The target was the fungal multifunctional methyltransferase subunit TRM112.

Target sequence: MRLITHNMLQCHAKGCDPSQSYPLELKEVQLESLDAEYSEDFIRRLIPKLDWNVLVHTAFALGVAELPKELPDVQDEAFLRKVHQVALETRVKEAQMVCNGCGHVYPIKDGVPNMLLQDNEV

Starting minibinder sequence: DLALEKFLKKIDKAPPSQVIDLASKFLEENNYPKEAREIFLDEASEFFLENRKEFAKKFLNLIKDFRQ

Folding the sequences together gives this model.
């Protein structure tokens, strides 16, 4: 699971408070690097679609990169390449994704998140 | 977005062996850029079996304005 995917995931358990269902906290994390084709135009268009605060916090917590808390000038190629590396080339291989709103755990094994809920949990 | 809704219904019921091919065809027919298609299909090949509709909806909505 790439960090771009993590940025869009939220808890969907029955009875979870929507205001606390996002982001999912990553625990016991193992990472790997991927190669992805860099496109400056794609990254510029992606950045406003991301929850920037979540990406910054996640990258710092995982020790992947220090991203600026405030969005800088998106014409800076070094910044755009760093976003590409963090969002598209950082894969979560193993983790527990924990909802801080209800405590539900979504495991990631071999890069595959299990977001399934039992019928009584949906 | 009628095309997206029809696609989501189609993959919800499709056999796992057909999901990636259906997704690839949808992305090409709807003019998603190559970079977006590659990322989506890579994530989908590992993710889709368990959470097809939710993942596809979120990811494709994120990139829908990138269509040509």
């Amino acid at each position: 699971m790439r960090l771009i995917t993590h940025n869009m995931l939220q808890c969907h358990a029955k009875g979870c408070d929507p205001s606390q269902s996002y982001p999912l906290e990553l625990k016991e994390v193992q990472l790997e690097s991927l190669d992805a084709e860099y496109s400056e135009d794609f990254i510029r268009r992606l950045i406003p679609k991301l929850d920037w605060n979540v990406l910054v916090h996640t990258a710092f917590a995982l020790g992947v990169a220090e991203l600026p808390k405030e969005l800088p000038d998106v014409q800076d190629e070094a910044f755009l390449r760093k976003v590409h590396q963090v969002a598209l080339e950082t894969r979560v291989k193993e983790a527990q994704m924990v909802c801080n709103g209800c405590g539900h755990v979504y495991p990631i094994k071999d890069g595959v998140p299990n977001m399934l809920l039992q019928d009584n949990e949906v | 977005d009628l095309a997206l809704e029809k696609f989501l219904k189609k993959i919800d019921k499709a056999p796992p062996s057909q999901v990636i091919d259906l997704a690839s065809k949808f992305l090409e027919e709807n003019n998603y850029p190559k970079e977006a298609r590659e990322i989506f299909l890579d994530e989908a090949s590992e993710f889709f079996l368990e959470n097809r509709k939710e993942f596809a909806k979120k990811f494709l909505n994120l990139i829908k304005d990138f269509r040509q």

All structures and binding effects were computed rather than measured, and may be mistaken.

## Candidate 1

The edit p.Ala23Gly was predicted to strengthen binding and was carried forward. Neither residue at this helix 2 position made steady contact with the target, but binder Phe48 gained packing against target Val112, Asn114 and Leu116. Any benefit was probably indirect.

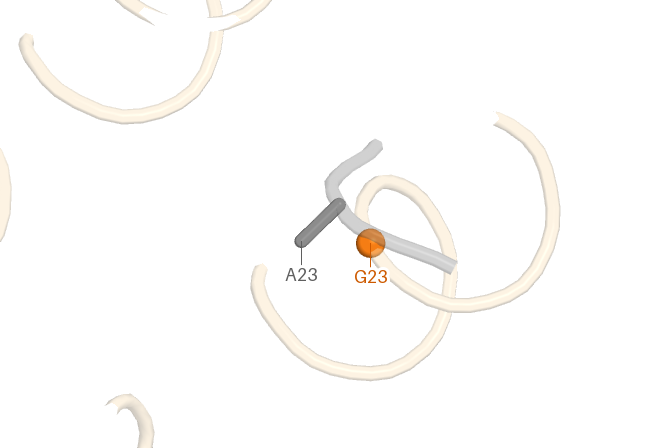
The p.Ala23Gly site, with no target residue near enough to draw; close-ups show old side chains in gray, new ones in orange and target residues in blue. Throughout, dashed lines are the polar contacts of just the one model drawn; the text goes by what most predictions agree on, which may be fewer bonds.

## Candidate 2

With p.Glu43Ala, the design was far less likely to bind, by the model, and the edit was dropped. In helix 3, binder Glu43 had packed against target Met1 and Arg2, formed a salt bridge with Arg2, and hydrogen-bonded to its backbone and to Thr5. The variant could not be placed reliably on the target, suggesting that this carboxylate anchored the interface.

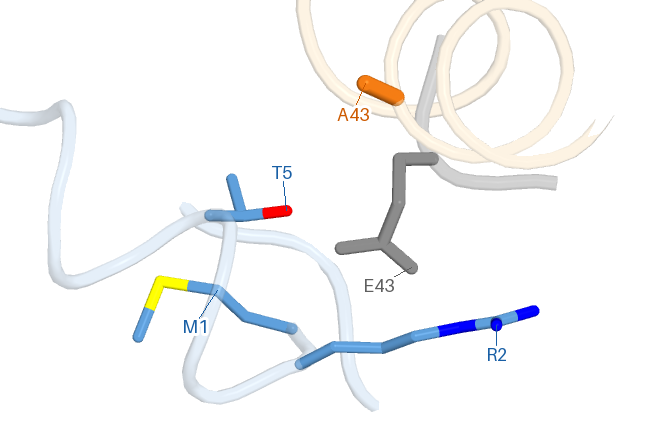
The p.Glu43Ala site with target Met1, Arg2 and Thr5.

## Candidate 3

The pair p.Lys13Glu/p.Glu54Asp was predicted to strengthen binding, and both edits were kept. Binder position 13, in helix 1, had no steady target contact before or after, while shortening residue 54 in helix 4 removed a marginal contact with target His12. Binder Glu46 gained a hydrogen bond to the target Met1 backbone, although binder Ala36 and Lys58 each lost an interaction. Neither edit could be credited alone.

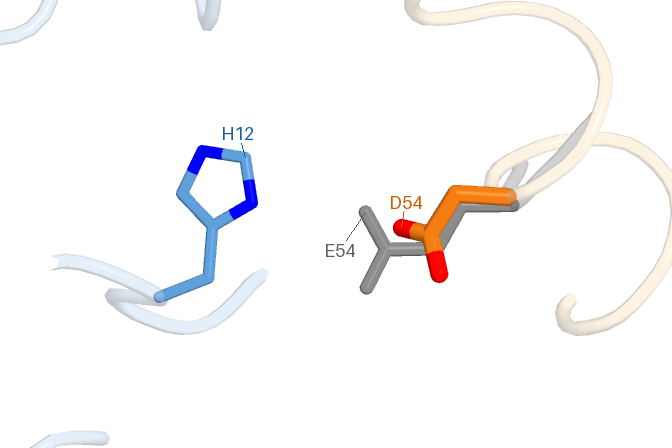
The p.Glu54Asp site with target His12.

## Candidate 4

Predicted binding weakened sharply with p.Glu50Gly, which was discarded. Binder Glu50, in helix 4, had rested against target Leu116, whereas glycine only grazed that region. Binder Phe48 also lost its packing, while its neighbor Leu49 engaged target Asn114 and Met115. Glycine's flexibility may have unsettled the helix and the preceding loop.

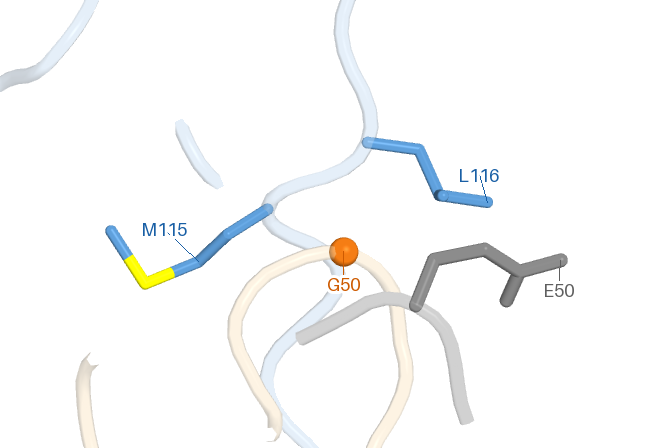
The p.Glu50Gly site with target Met115 and Leu116.

## Candidate 5

The edit p.Glu35Gly left predicted binding essentially unchanged and was not retained. In helix 3, binder Glu35 had lain against target Ser39 and Phe42, while glycine made no lasting contact. The glutamate therefore appeared to contribute little overall.

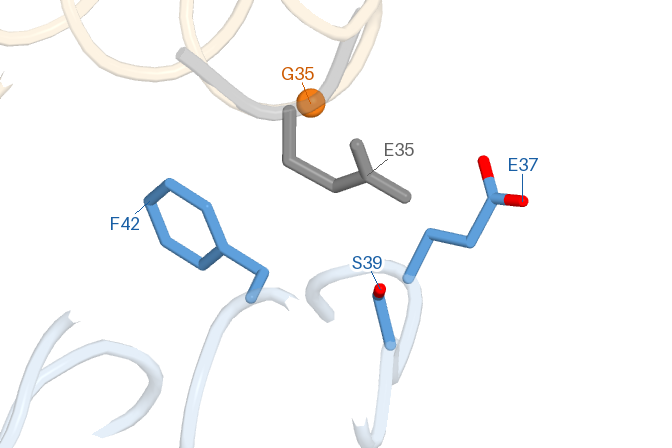
The p.Glu35Gly site with target Glu37, Ser39 and Phe42.

## Candidate 6

By the model, p.Asp65Glu made the design much less likely to bind, so aspartate stayed. This binder loop residue had formed a salt bridge with target Lys49 and a backbone hydrogen bond to target Arg45. The glutamate variant had no dependable bound arrangement. Since the charge was preserved, side-chain length or aspartate's backbone preferences probably mattered.

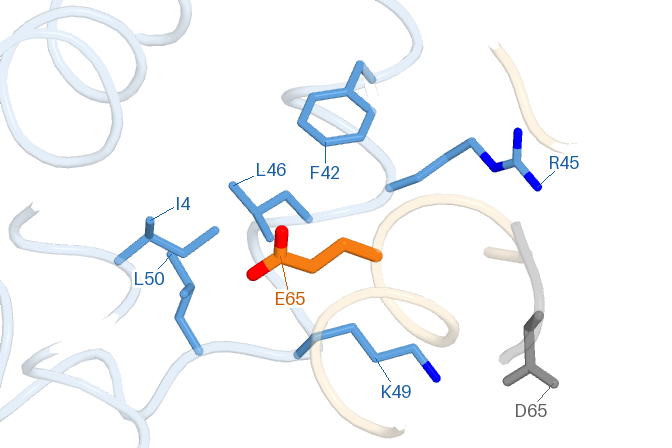
The p.Asp65Glu variant laid onto the earlier pose, with target residues including Arg45 and Lys49.

## Candidate 7

The edit p.Glu35Leu was predicted to strengthen binding and joined the best design so far. Leucine kept the contact with target Phe42 but not Ser39. Binder Phe47 also gained packing against target Leu9, and binder Leu62 against target Ile4 and Leu46. Because glycine had been neutral here, the gain plausibly came from placing a hydrophobic side chain against an aromatic ring, beyond simply removing a charge.

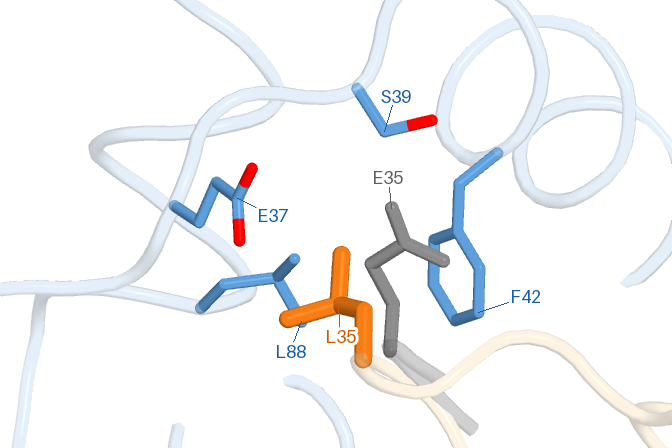
The p.Glu35Leu site with target Glu37, Ser39, Phe42 and Leu88.

## Candidate 8

Introducing p.Ile39Lys greatly weakened predicted binding, and the edit was rejected. Binder Ile39, in helix 3, had packed against target Phe42 and Leu88, and no reliable complex emerged with lysine. Burying a charge in this hydrophobic patch, near positively charged target Arg2, was probably costly.

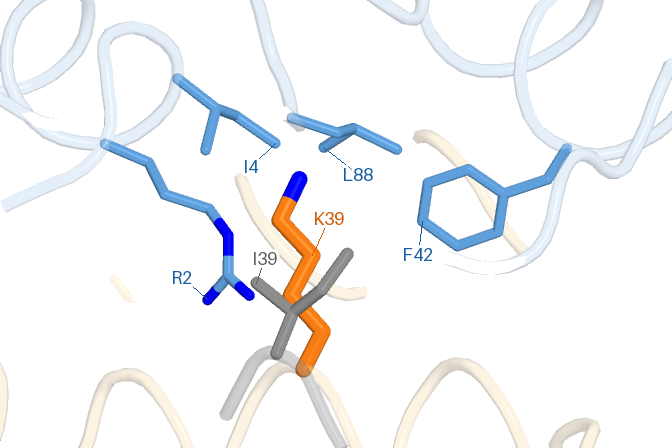
The p.Ile39Lys variant laid onto the earlier pose, with target Arg2, Ile4, Phe42 and Leu88.

## Candidate 9

With p.Leu62Phe, the design was about as likely to bind as before, by the model, and leucine stayed. In helix 4, phenylalanine preserved contacts with target Ile4, Met8, Leu46 and Lys49 and also reached Leu50. Binder Phe55 lost its packing against target Met8, possibly offsetting that gain.

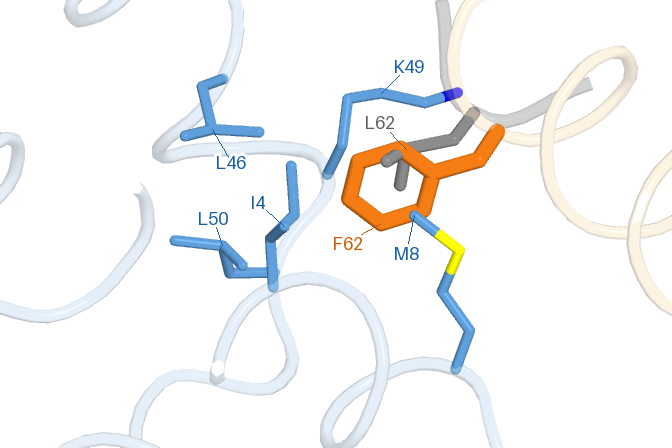
The p.Leu62Phe site with target Ile4, Met8, Leu46, Lys49 and Leu50.

## Candidate 10

Predicted binding held level with p.Phe66Leu, which was not adopted. At this loop position, leucine still met target Phe42, Arg45 and Leu46, but lost the Lys49 contact and the backbone hydrogen bond to Arg45. Binder Pro33 and Asp65 gained packing against target Phe42 and Lys49, respectively. The aromatic ring seemed dispensable.

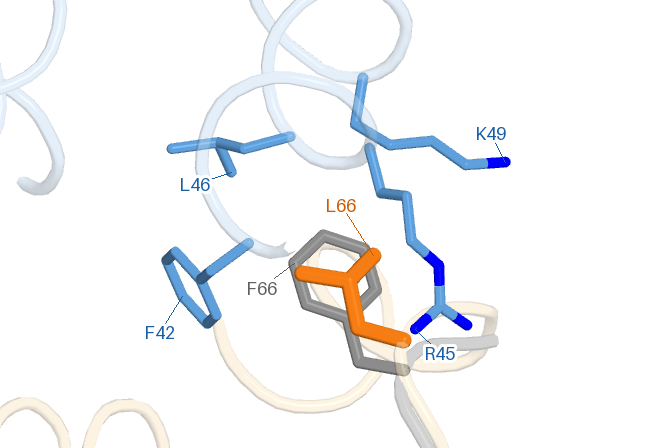
The p.Phe66Leu site with target Phe42, Arg45, Leu46 and Lys49.

## Candidate 11

Together, p.Asp42Glu/p.Phe59Val were predicted to weaken binding severely and were dropped. Binder residue 42, in helix 3, kept its salt bridge with target Arg2, though binder Glu43 lost packing against target Met1. In helix 4, valine scarcely reached target Met8, against which Phe59 had packed. Reduced hydrophobic bulk was a plausible cause, but the edits were not tested separately.

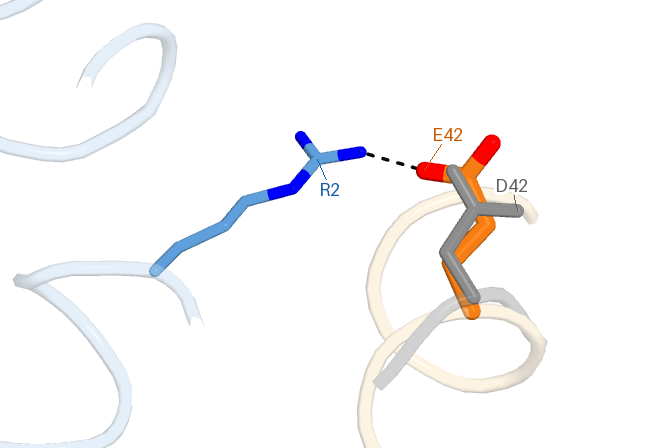
The p.Asp42Glu site with target Arg2.

## Candidate 12

The p.Pro33Ile/p.Ala36Met candidate was less likely to bind, by the model, and was set aside. Binder loop residue 33 remained at the fringe of the interface, while Met36 in helix 3 packed against target Phe42, which alanine had only brushed. Binder Phe66 lost its backbone hydrogen bond to target Arg45. Crowding or the loss of proline's rigidity could have outweighed the added packing.

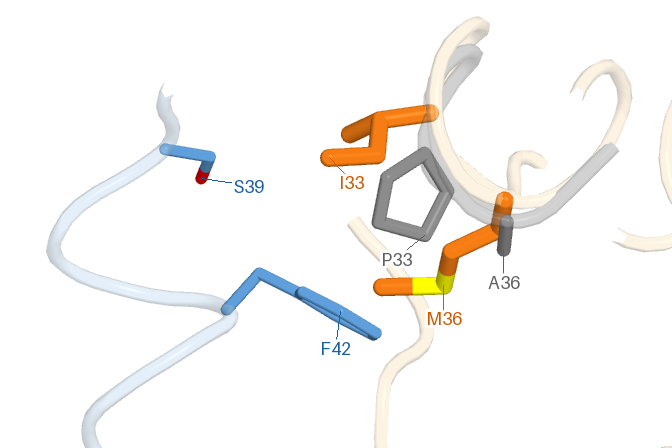
The p.Pro33Ile/p.Ala36Met sites with target Ser39 and Phe42.

## Candidate 13

The combination p.Leu35Tyr/p.Glu46Ser weakened predicted binding and was not kept. Tyrosine lay against target Ser39 as well as Phe42. Further along helix 3, serine lost the salt bridge with target Arg91 and the hydrogen bond to the target Met1 backbone. Binder Phe47, Phe59 and Leu62 also lost some packing. The missing polar contacts offered one explanation, although tyrosine may have contributed.

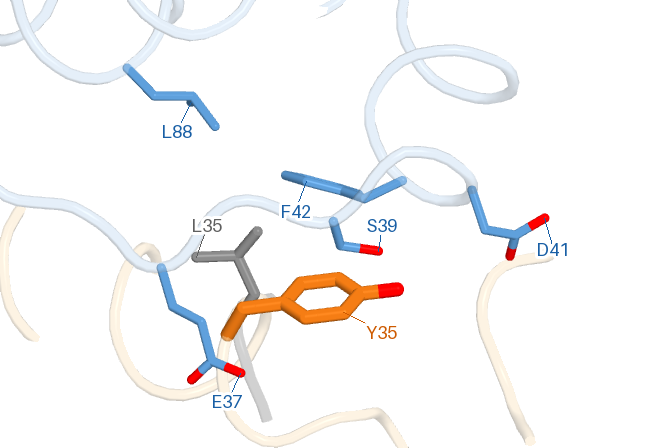
The p.Leu35Tyr site with target residues including Ser39 and Phe42.

## Candidate 14

Binding was predicted to weaken with p.Leu35Glu/p.Phe48Gly, and neither edit was retained. The restored glutamate sat near the like charge of target Glu37, although binder Lys34 gained a salt bridge there. In the binder loop, glycine gave up packing against target Val112, Asn114 and Leu116. Since glutamate at binder position 35 had already fared worse than leucine, the cost of the glycine remained uncertain.

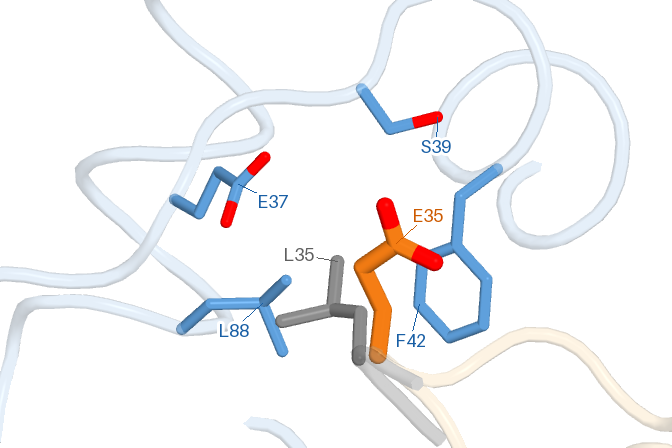
The p.Leu35Glu site with target Glu37, Ser39, Phe42 and Leu88.

## Candidate 15

The pair p.Lys58Met/p.Phe66Asn made no clear difference to predicted binding, so the best design so far stood. Methionine in helix 4 packed against target Met8 as lysine had, suggesting that the charge was unnecessary. Asparagine kept packing only against target Phe42 and Arg45; new contacts, including binder Ile63 against target Phe42, may have compensated.

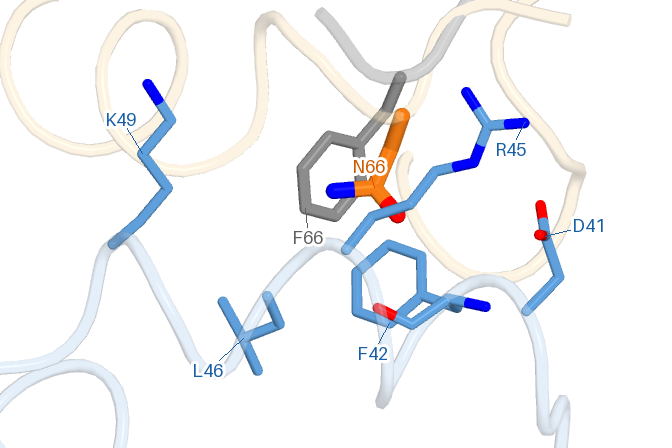
The p.Phe66Asn site with target residues including Phe42 and Arg45.

## Candidate 16

By the model, p.Phe48Pro left the design about equally likely to bind, and it was not carried forward. Proline maintained the loop's contacts with target Val112, Asn114 and Leu116, so a compact nonpolar ring appeared sufficient.

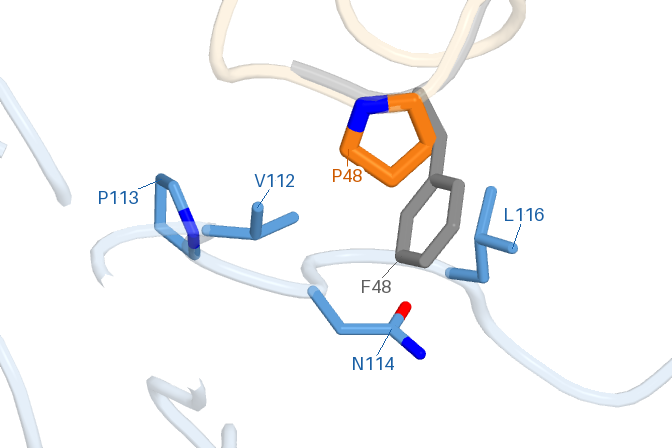
The p.Phe48Pro site with target Val112, Pro113, Asn114 and Leu116.

## Candidate 17

The edit p.Leu62Met was predicted to leave binding much the same and was not adopted. Methionine reached target Ile4, Met8, Leu46 and Lys49 just as leucine had, while binder Phe59 lost packing against target Met8. This site seemed to accept hydrophobic side chains of several shapes.

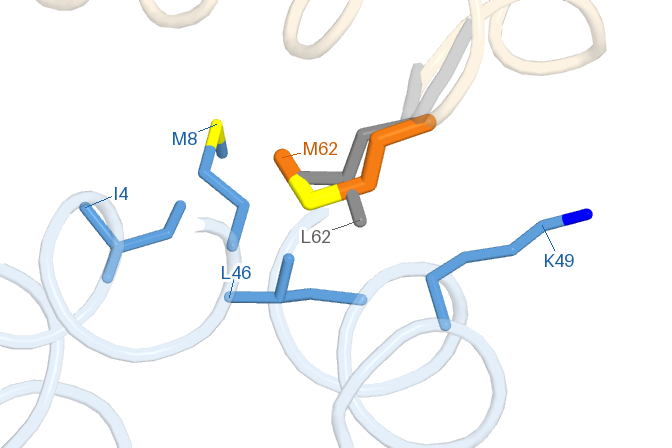
The p.Leu62Met site with target Ile4, Met8, Leu46 and Lys49.

## Final design and target preferences

Candidate 7 was the best overall. It carried p.Lys13Glu/p.Ala23Gly/p.Glu35Leu/p.Glu54Asp and, by the model, was far more likely to bind than the starting design, with a confidently predicted interface.

Final sequence: DLALEKFLKKIDEAPPSQVIDLGSKFLEENNYPKLAREIFLDEASEFFLENRKDFAKKFLNLIKDFRQ

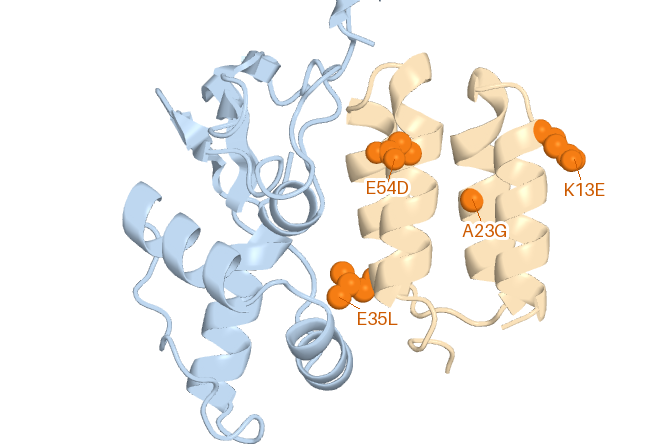
The final complex, with the target in pale blue, the binder in pale orange and side chains that differ from the start as orange spheres.

The predictions favored acidic anchors alongside hydrophobic packing. On the binder, Glu43 facing target Arg2 and Thr5, and the short Asp65 facing target Lys49, were the best-supported anchors. Binder Asp42 and Glu46 added salt bridges to target Arg2 and Arg91, respectively, but were edited only in pairs.

Around target Phe42, the model preferred aliphatic side chains at binder positions 35 and 39. Binder Phe47, Phe55, Phe59 and Leu62 together covered the target surface around Ile4, Thr5, Met8 and Leu9, while binder Phe48 and Glu50 met target Leu116. The binder tolerated phenylalanine or methionine at 62, proline at 48 and smaller residues at 66, without predicted gain.

The predictions argued against alanine at binder position 43, lysine at 39, glycine at 50 and glutamate at 65. Less certainly, because the evidence came from paired edits, they also disfavored shrinking binder residues 46 or 59, lengthening 42, or adding bulk at 33 and 36.